Reading an antibody interface on a TIGR02444 family protein

Our starting design is an antibody Fv, a heavy-chain and a light-chain variable domain, sitting against a largely helical surface of a TIGR02444 family protein from Alphaproteobacteria. Every structure and outcome I describe is a computer prediction, untested by experiment.

Here is the target: MSDPSNASDQGSLWDFACRFYQVLGVEDDCLTVQDKHGLDVVLLIFALYRARLGHGFDAVEAYGLARSLMAQLVDPLRRHRRALKQDPGPYALPMVKALRAQLLAAELAGEQTILQRLHSIRIKGSALNSEEALTACVRAADVHLDAALDAVLKRLADAAHRV

And here is the starting design: VH: EVQLVESGGGVVQPGGSLRLSCAASGFTVSDYAMHWVRQAPGKGLEWVSVIRYDGINIYYADSVKGRFSISRDDSKNSLYLQMNSLRTEDTALYYCAKDRDYDSNSPLYMKFDMDVWGQGTTVTVSS VL: QSVLTQPPSASGTPGQRVTISCSGSSSDSGAYYVNWYQQLPGTAPKLLIYSNNNRASGVPDRFSGSKSGTSASLAISGLQSEDEADYYCAAFDNSSWFVFGGGTKLTVL

Structure prediction before any mutation:
Amino acid sequence: MSDPSNASDQGSLWDFACRFYQVLGVEDDCLTVQDKHGLDVVLLIFALYRARLGHGFDAVEAYGLARSLMAQLVDPLRRHRRALKQDPGPYALPMVKALRAQLLAAELAGEQTILQRLHSIRIKGSALNSEEALTACVRAADVHLDAALDAVLKRLADAAHRV
Amino acid sequence: EVQLVESGGGVVQPGGSLRLSCAASGFTVSDYAMHWVRQAPGKGLEWVSVIRYDGINIYYADSVKGRFSISRDDSKNSLYLQMNSLRTEDTALYYCAKDRDYDSNSPLYMKFDMDVWGQGTTVTVSS
Amino acid sequence: QSVLTQPPSASGTPGQRVTISCSGSSSDSGAYYVNWYQQLPGTAPKLLIYSNNNRASGVPDRFSGSKSGTSASLAISGLQSEDEADYYCAAFDNSSWFVFGGGTKLTVL
């Protein structure tokens, strides 16, 4: 009787994502890659997870899918949530807080959906280690890989190994 | 004023079930992650479970997984803990706790910073 | 699995500085933020320190937290009689999501 592949049972992509964010410095590094370098964190988490499984992927396909789904499902909600923090307008602060919490919950659902969609990308090519997988995503996004970004990616790869 | 009040504790036999309630006032439970933490008599604190602000992402300590179920009712601003297949080692004072208000720029991040606690409700599992 | 080890007791006299240690049992425990909670006799726990070294609202500045590698420390300067309590460190855990240390009973002599 053949043993089915259960690569996702204990270390499902969503479970990995949630645990990864608990590592000291990861939230700040993810904000840096997102806000200073224009990289989608869901893409990087997906890449790290594939490296963990020894599964290759087409980084250009993954980038395109992540970017398209982020633009449709998450970016407008995040923009509104952040704008309400900067300027709550004439509204009562408890009402603004409640609305911002609902937007945050919708962004979480969006990111979870996007990670599920990325997980379905065909296994393709040679397995990459964590740093190689991140670098492949940076190149697919046509982002300049300078020394500062390289240091952030190395910290994120190291953090993924501690999960 | 922000307040949490637990209820539903009692004495049950091993293998029994009990449902704890936590009524929140002064804040909306769906705005925060909410926790259950327990403390056996004369012992330390043990984290039991969390429900995230989306009401969907739920996590349990290994000691209770498969036996306990956390839930909330947003219309009643309340948190619940359904406890099944109770054991003598589940005897404890059960607290509910609110996670800290934090302005996360990432929905994935959980802080586990329990800043408001109730006074607890006692569960005794004995034959 | 990570275990957070605290001394079971600590003591000091009023005005002294006391530290309470919290050590992880594995290299993984160094990867996570540490919180500190105070539990006065017969009361619910109170958050003192979050994210290693940030004081919670209303906590006096004589309480401070620090972390180095797998070891964290709560320091109480200017010790007062009302500081007599149990103190717990807590952190994320890969297997159990969140764990508390065993607790330290602080006696003010």

I number residues sequentially along each chain, without an antibody numbering scheme. The long third heavy-chain loop, CDR-H3, lies across the middle of the site. Its acidic residues meet the target's K85, K97 and R100, while heavy-chain P107, L108 and Y109 cover a patch formed by the target's W14, Y21, L104 and L108. CDR-H2 borders that patch. The light chain takes the target's stretch from C18 to G25, along with R162 and V163 at the tail. We compare each mutant with the working design, meaning the best one so far.

We begin with heavy-chain Y109H and light-chain D93E. The way I see it, this pair is a loss for predicted binding. The tyrosine in CDR-H3 rests against the target's Y21, Q22 and E27, whereas the smaller, more polar histidine only grazes Y21 and E27. Light-chain position 93 just brushes the target's R19 with either acid. Heavy-chain K111 picks up a salt bridge to the target's E27, evidently without making up the difference. I suspect the lost ring contact, though the two edits aren't separated.

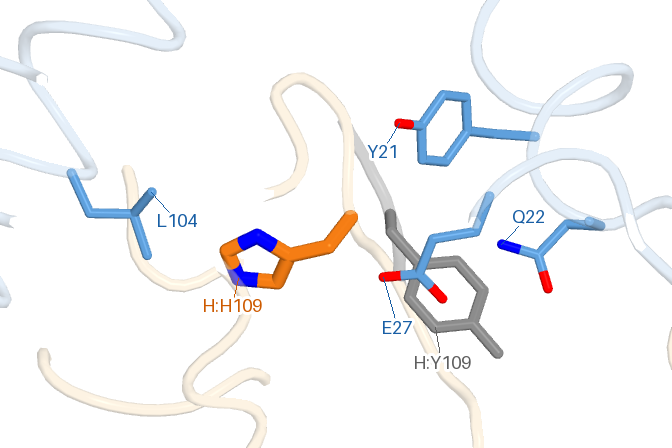
Heavy-chain Y109H with the target's Y21, Q22, E27 and L104, the old side chain in gray, the new one in orange and the target's residues in blue. Each close-up shows one of several predicted models, with close polar atoms joined by dashes; only those that persist from model to model count as bonds in the text.

With heavy-chain Y59L, the modelled complex seems just as tightly bound. This CDR-H2 tyrosine only skims the target's W14 and C18, and leucine makes no lasting contact. The ring apparently contributes little, and the working design stays as it is.

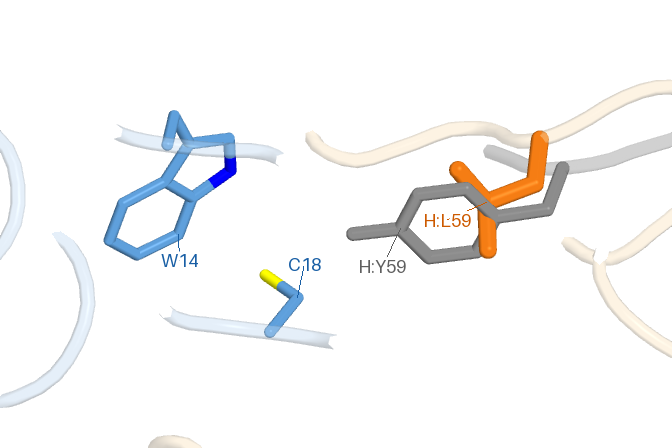
Heavy-chain Y59L beside the target's W14 and C18.

Now take heavy-chain D103P and P107F with light-chain Y32N. Their effect on predicted binding is strongly negative. Originally, heavy-chain D103 forms salt bridges to the target's K85 and R100, heavy-chain P107 nestles against its L104, E107 and L108, and light-chain Y32 leans on its Q22 and V23. The mutant can't be placed reliably, so I have no new contacts to offer. Losing a charge, moving a proline within the loop and removing an aromatic ring could each be responsible.

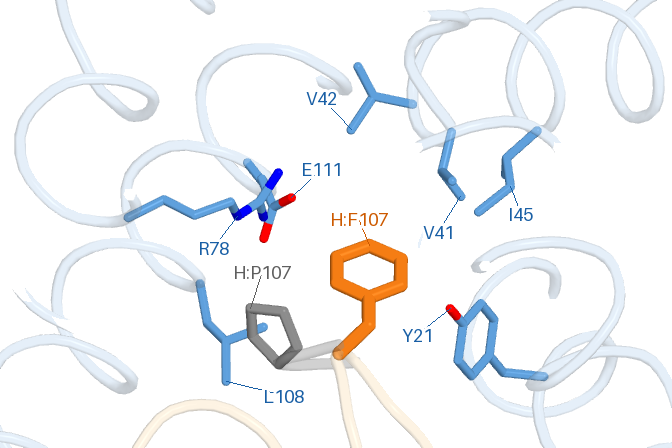
Heavy-chain P107F with the target's Y21, V41, V42, I45, R78, L108 and E111.

Next come heavy-chain N57K and D103T. As I read the prediction, they are a large loss for binding. The asparagine in CDR-H2 hydrogen bonds to the target's W14 and Q112, which a long, charged lysine may struggle to reproduce. Threonine, being neutral, can't replace the aspartate's salt bridges to the target's K85 and R100. Again the position of the antibody is uncertain, so those explanations are inferences.

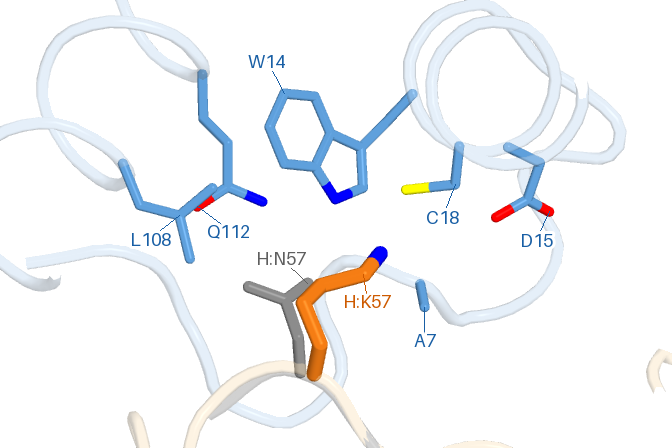
Heavy-chain N57K with the target's A7, W14, D15, C18, L108 and Q112.

With light-chain Y32I and D93L, the modelled complex seems far more loosely bound. Isoleucine gives up the tyrosine's hold on the target's Q22 and V23 and only glances off L24. Leucine at 93 stays as marginal to the target's R19 as aspartate was, while light-chain S96 gains a backbone hydrogen bond to that arginine. My guess is that a branched side chain can't stand in for a flat ring at 32, though the lost charge at 93 may matter too.

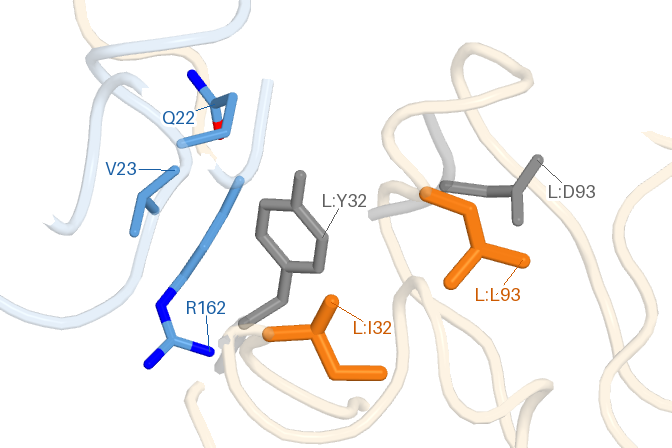
Light-chain Y32I and D93L with the target's Q22, V23 and R162.

Here is heavy-chain P107L on its own. Its computed effect on binding is strongly negative. Proline fits against the target's L104, E107 and L108; leucine keeps L108 and shifts toward E111. Other contacts go too: heavy-chain N57 loses its hydrogen bond to the target's Q112, heavy-chain S104 its backbone bond to R81, and heavy-chain L108 its contact with the target's L108. Proline restricts the backbone, so I infer that it shapes the loop for its neighbours, a job that extra hydrophobic bulk doesn't do.

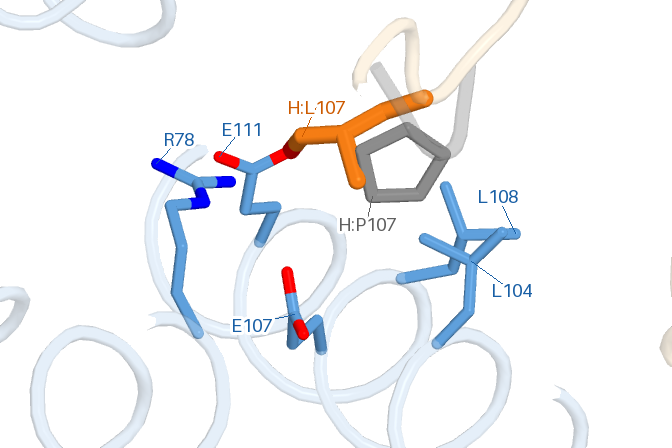
Heavy-chain P107L with the target's R78, L104, E107, L108 and E111.

Consider heavy-chain Y59S and D103S with light-chain F92W. To my eye, this set is a large predicted loss for binding. No dependable binding arrangement emerges. Heavy-chain position 59 has already given up its ring harmlessly, which turns my attention to the others. Serine at 103 removes the charge facing the target's K85 and R100, and tryptophan may be too bulky where light-chain F92 lies against the target's R19 and Q22. I can't apportion the blame.

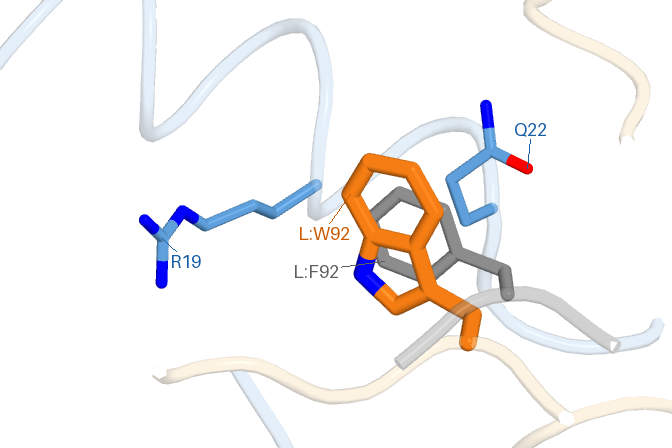
Light-chain F92W beside the target's R19 and Q22.

With heavy-chain I58K, the modelled complex seems more tightly bound. Neither side chain at this CDR-H2 position keeps up any contact with the target. Elsewhere, heavy-chain F112 comes to rest on the target's Q22, and heavy-chain N57 loses its hydrogen bond to Q112. The contacts don't really explain the gain. We carry I58K into the working design.

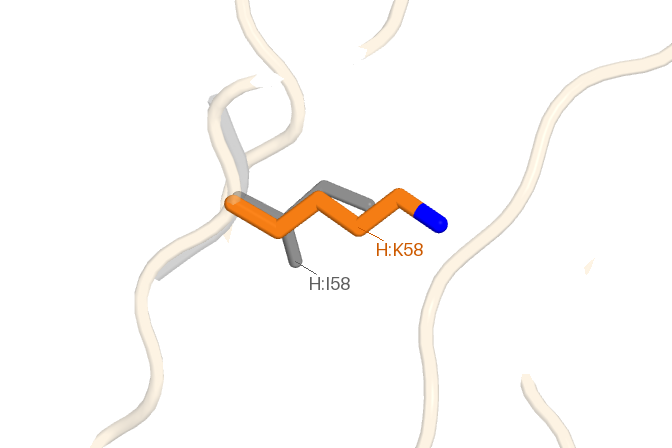
Heavy-chain I58K, with no target residue near enough to draw.

We turn to light-chain A31Y in CDR-L1. Its predicted effect on binding is neutral. The backbone hydrogen bond to the backbone of the target's L24 survives, as it can with many side chains. Tyrosine keeps alanine's contact with the target's R162 and adds a hydrogen bond there, while heavy-chain R52 slips off the target's L108. An added bond needn't bring a net gain, and we leave the working design alone.

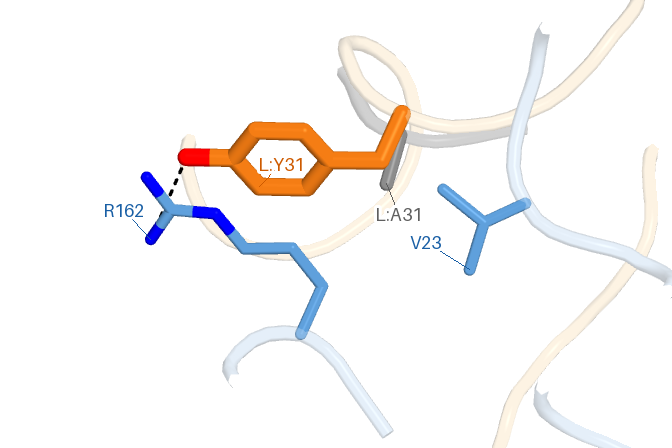
Light-chain A31Y beside the target's V23 and R162.

Now pair heavy-chain D31S with light-chain Y32F. The way I see it, this is a gain for predicted binding. In CDR-H1, aspartate sits against the target's A101, whereas serine only brushes A98 and A101, and neighbouring heavy-chain Y32 loses its close packing with the target's K97. On the light chain, phenylalanine keeps the target's Q22 and V23 and adds V163. A ring without the hydroxyl plausibly suits those valines, which fits the poor showing of the asparagine and isoleucine mutants. Neither edit is isolated, and both go forward.

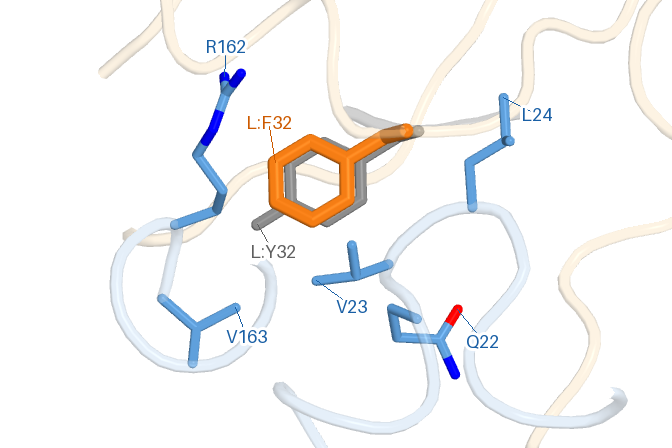
Light-chain Y32F with the target's Q22, V23, L24, R162 and V163.

With light-chain A31Y on this updated background, the modelled complex seems just as tightly bound. The backbone bond to the target's L24 and the contact with R162 persist, this time without a hydrogen bond to the arginine. Heavy-chain S106 settles against the target's Y21. Position 31 appears to have room for a ring without needing one, and the edit is set aside.

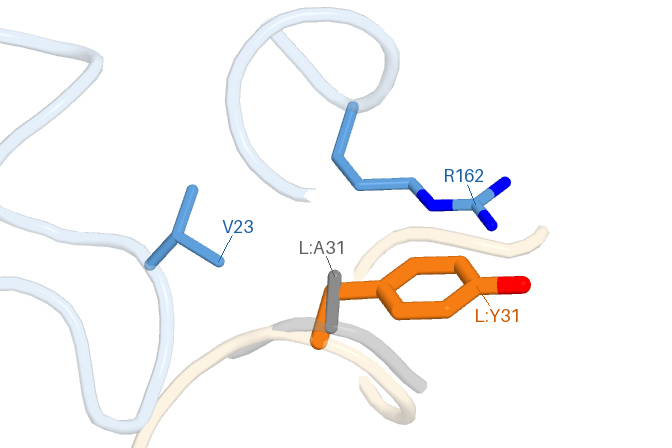
Light-chain A31Y with the target's V23 and R162.

Then we have light-chain N94I in CDR-L3. Its computed effect on binding is neutral. Asparagine hydrogen bonds to the backbone of the target's R162 and touches V163. Isoleucine does neither, but retains the backbone hydrogen bond to the target's R19. I infer that these side-chain contacts with the tail are dispensable. Asparagine stays.

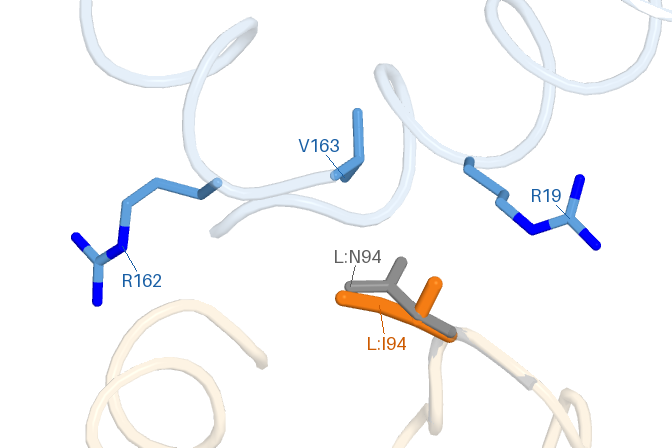
Light-chain N94I with the target's R19, R162 and V163.

Take heavy-chain Y59W and L108P with light-chain F92L. In my reading, they are a large loss for predicted binding. Tryptophan does engage the target, bonding to D15 and resting on C18. But proline abandons the target's W14 and Y21, touching only its L104 and L108, and light-chain L92 keeps the target's Q22 while losing R19. Heavy-chain P107 leaves the target's L104, and heavy-chain S106 and Y109 stop pressing against E27. New contacts form, from heavy-chain R52, N105 and S106 to the target's W14, R82 and Y21 respectively. The picture suggests a displaced CDR-H3, perhaps because of the added proline, though no mutant tests it alone.

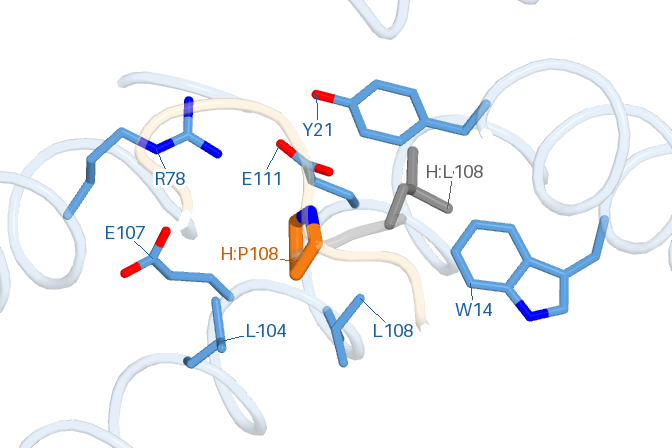
Heavy-chain L108P with the target's W14, Y21, R78, L104, E107, L108 and E111.

With heavy-chain S104Y and N105E plus light-chain A31Y, the modelled complex seems more tightly bound. Tyrosine at 104 preserves the backbone bond to the target's R81 and adds contact with its L104. Glutamate at 105 still touches the target's L31, and now makes a backbone bond to R81 and salt bridges with R81, R82 and K85. An acid is a natural partner for that basic cluster. Light-chain Y31 keeps alanine's contacts, and heavy-chain S106 again meets the target's Y21. Since A31Y alone is neutral, the gain probably comes from the heavy-chain pair, which I can't separate. All three edits join the working design.

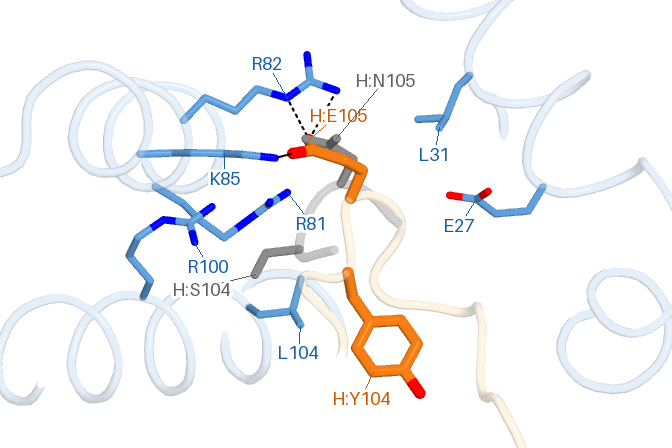
Heavy-chain N105E and S104Y with the target's E27, L31, R81, R82, K85, R100 and L104.

Now for heavy-chain D101S. Its effect on predicted binding is negative. The aspartate in CDR-H3 forms a salt bridge with the target's K97, and serine has no persistent contact. Heavy-chain Y102 comes to lie against that lysine, while heavy-chain S106 loses a hydrogen bond to the target's E27. The charge pair seems worth more than the replacement contact, so we keep the aspartate.

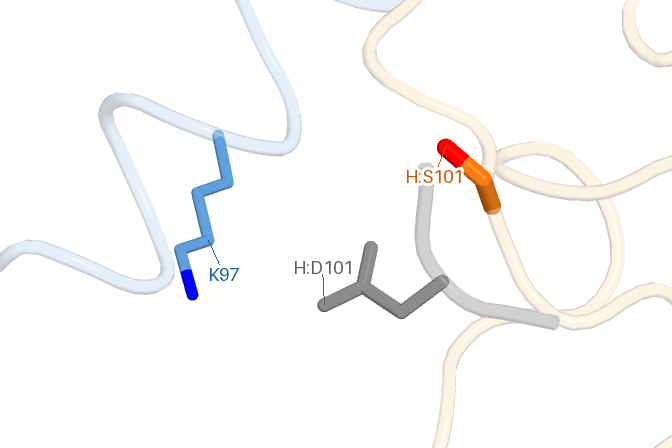
Heavy-chain D101S beside the target's K97.

Consider light-chain N54K in CDR-L2. The way I see it, this is a non-event for predicted binding. Neither asparagine nor lysine engages the target in any sustained way, so the new charge presumably has nothing to act on. The working design is unchanged.

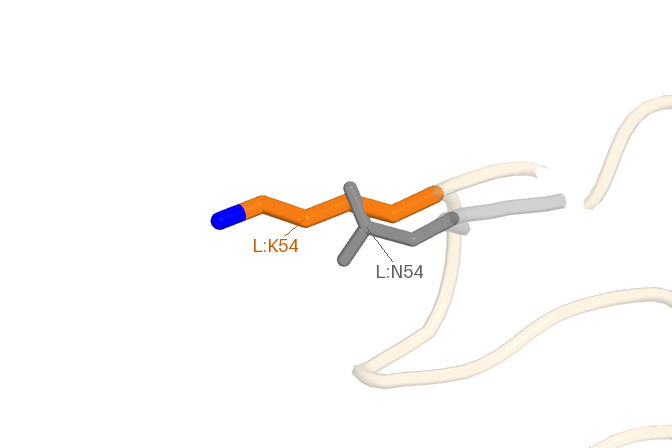
Light-chain N54K, with no target residue close enough to show.

Our best design overall therefore carries heavy-chain D31S, I58K, S104Y and N105E with light-chain A31Y and Y32F. It is predicted to bind far better than the start, with a confidently modelled interface.

Here is its sequence: VH: EVQLVESGGGVVQPGGSLRLSCAASGFTVSSYAMHWVRQAPGKGLEWVSVIRYDGINKYYADSVKGRFSISRDDSKNSLYLQMNSLRTEDTALYYCAKDRDYDYESPLYMKFDMDVWGQGTTVTVSS VL: QSVLTQPPSASGTPGQRVTISCSGSSSDSGYFYVNWYQQLPGTAPKLLIYSNNNRASGVPDRFSGSKSGTSASLAISGLQSEDEADYYCAAFDNSSWFVFGGGTKLTVL

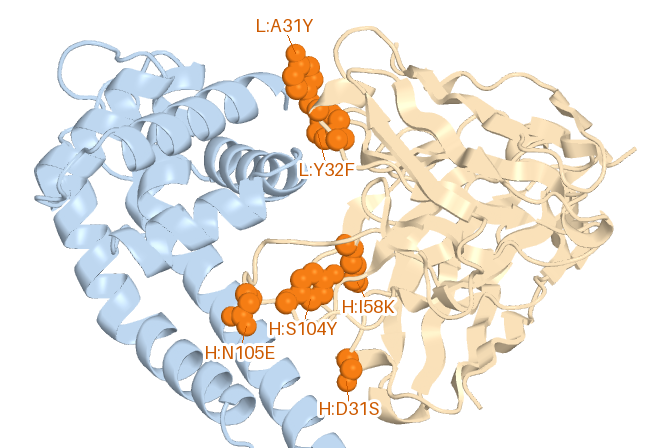
The whole final complex, with the target in pale blue, the binder in pale orange and the side chains that differ from the start as orange spheres.

So what does this target want? The predictions favor acids in CDR-H3 facing its basic residues: heavy-chain D101 for K97, D103 for K85 and R100, and E105 for R81, R82 and K85. They favor proline at heavy-chain 107, leucine at 108 and tyrosines at 104 and 109, covering the target's W14, Y21, L104 and L108. On the light chain, they favor phenylalanine at 32 against the target's Q22, V23 and V163, and at 92 against R19 and Q22. Of these choices, only heavy-chain D101 and P107 are tested by single edits. Lysine at heavy-chain 58 is also favored, for reasons I can't see, while heavy-chain 59 and light-chain 31, 54 and 94 each tolerate a substitution. What the predictions warn against is neutralizing the CDR-H3 acids, removing its proline or adding another, and trading the central aromatic rings for smaller side chains.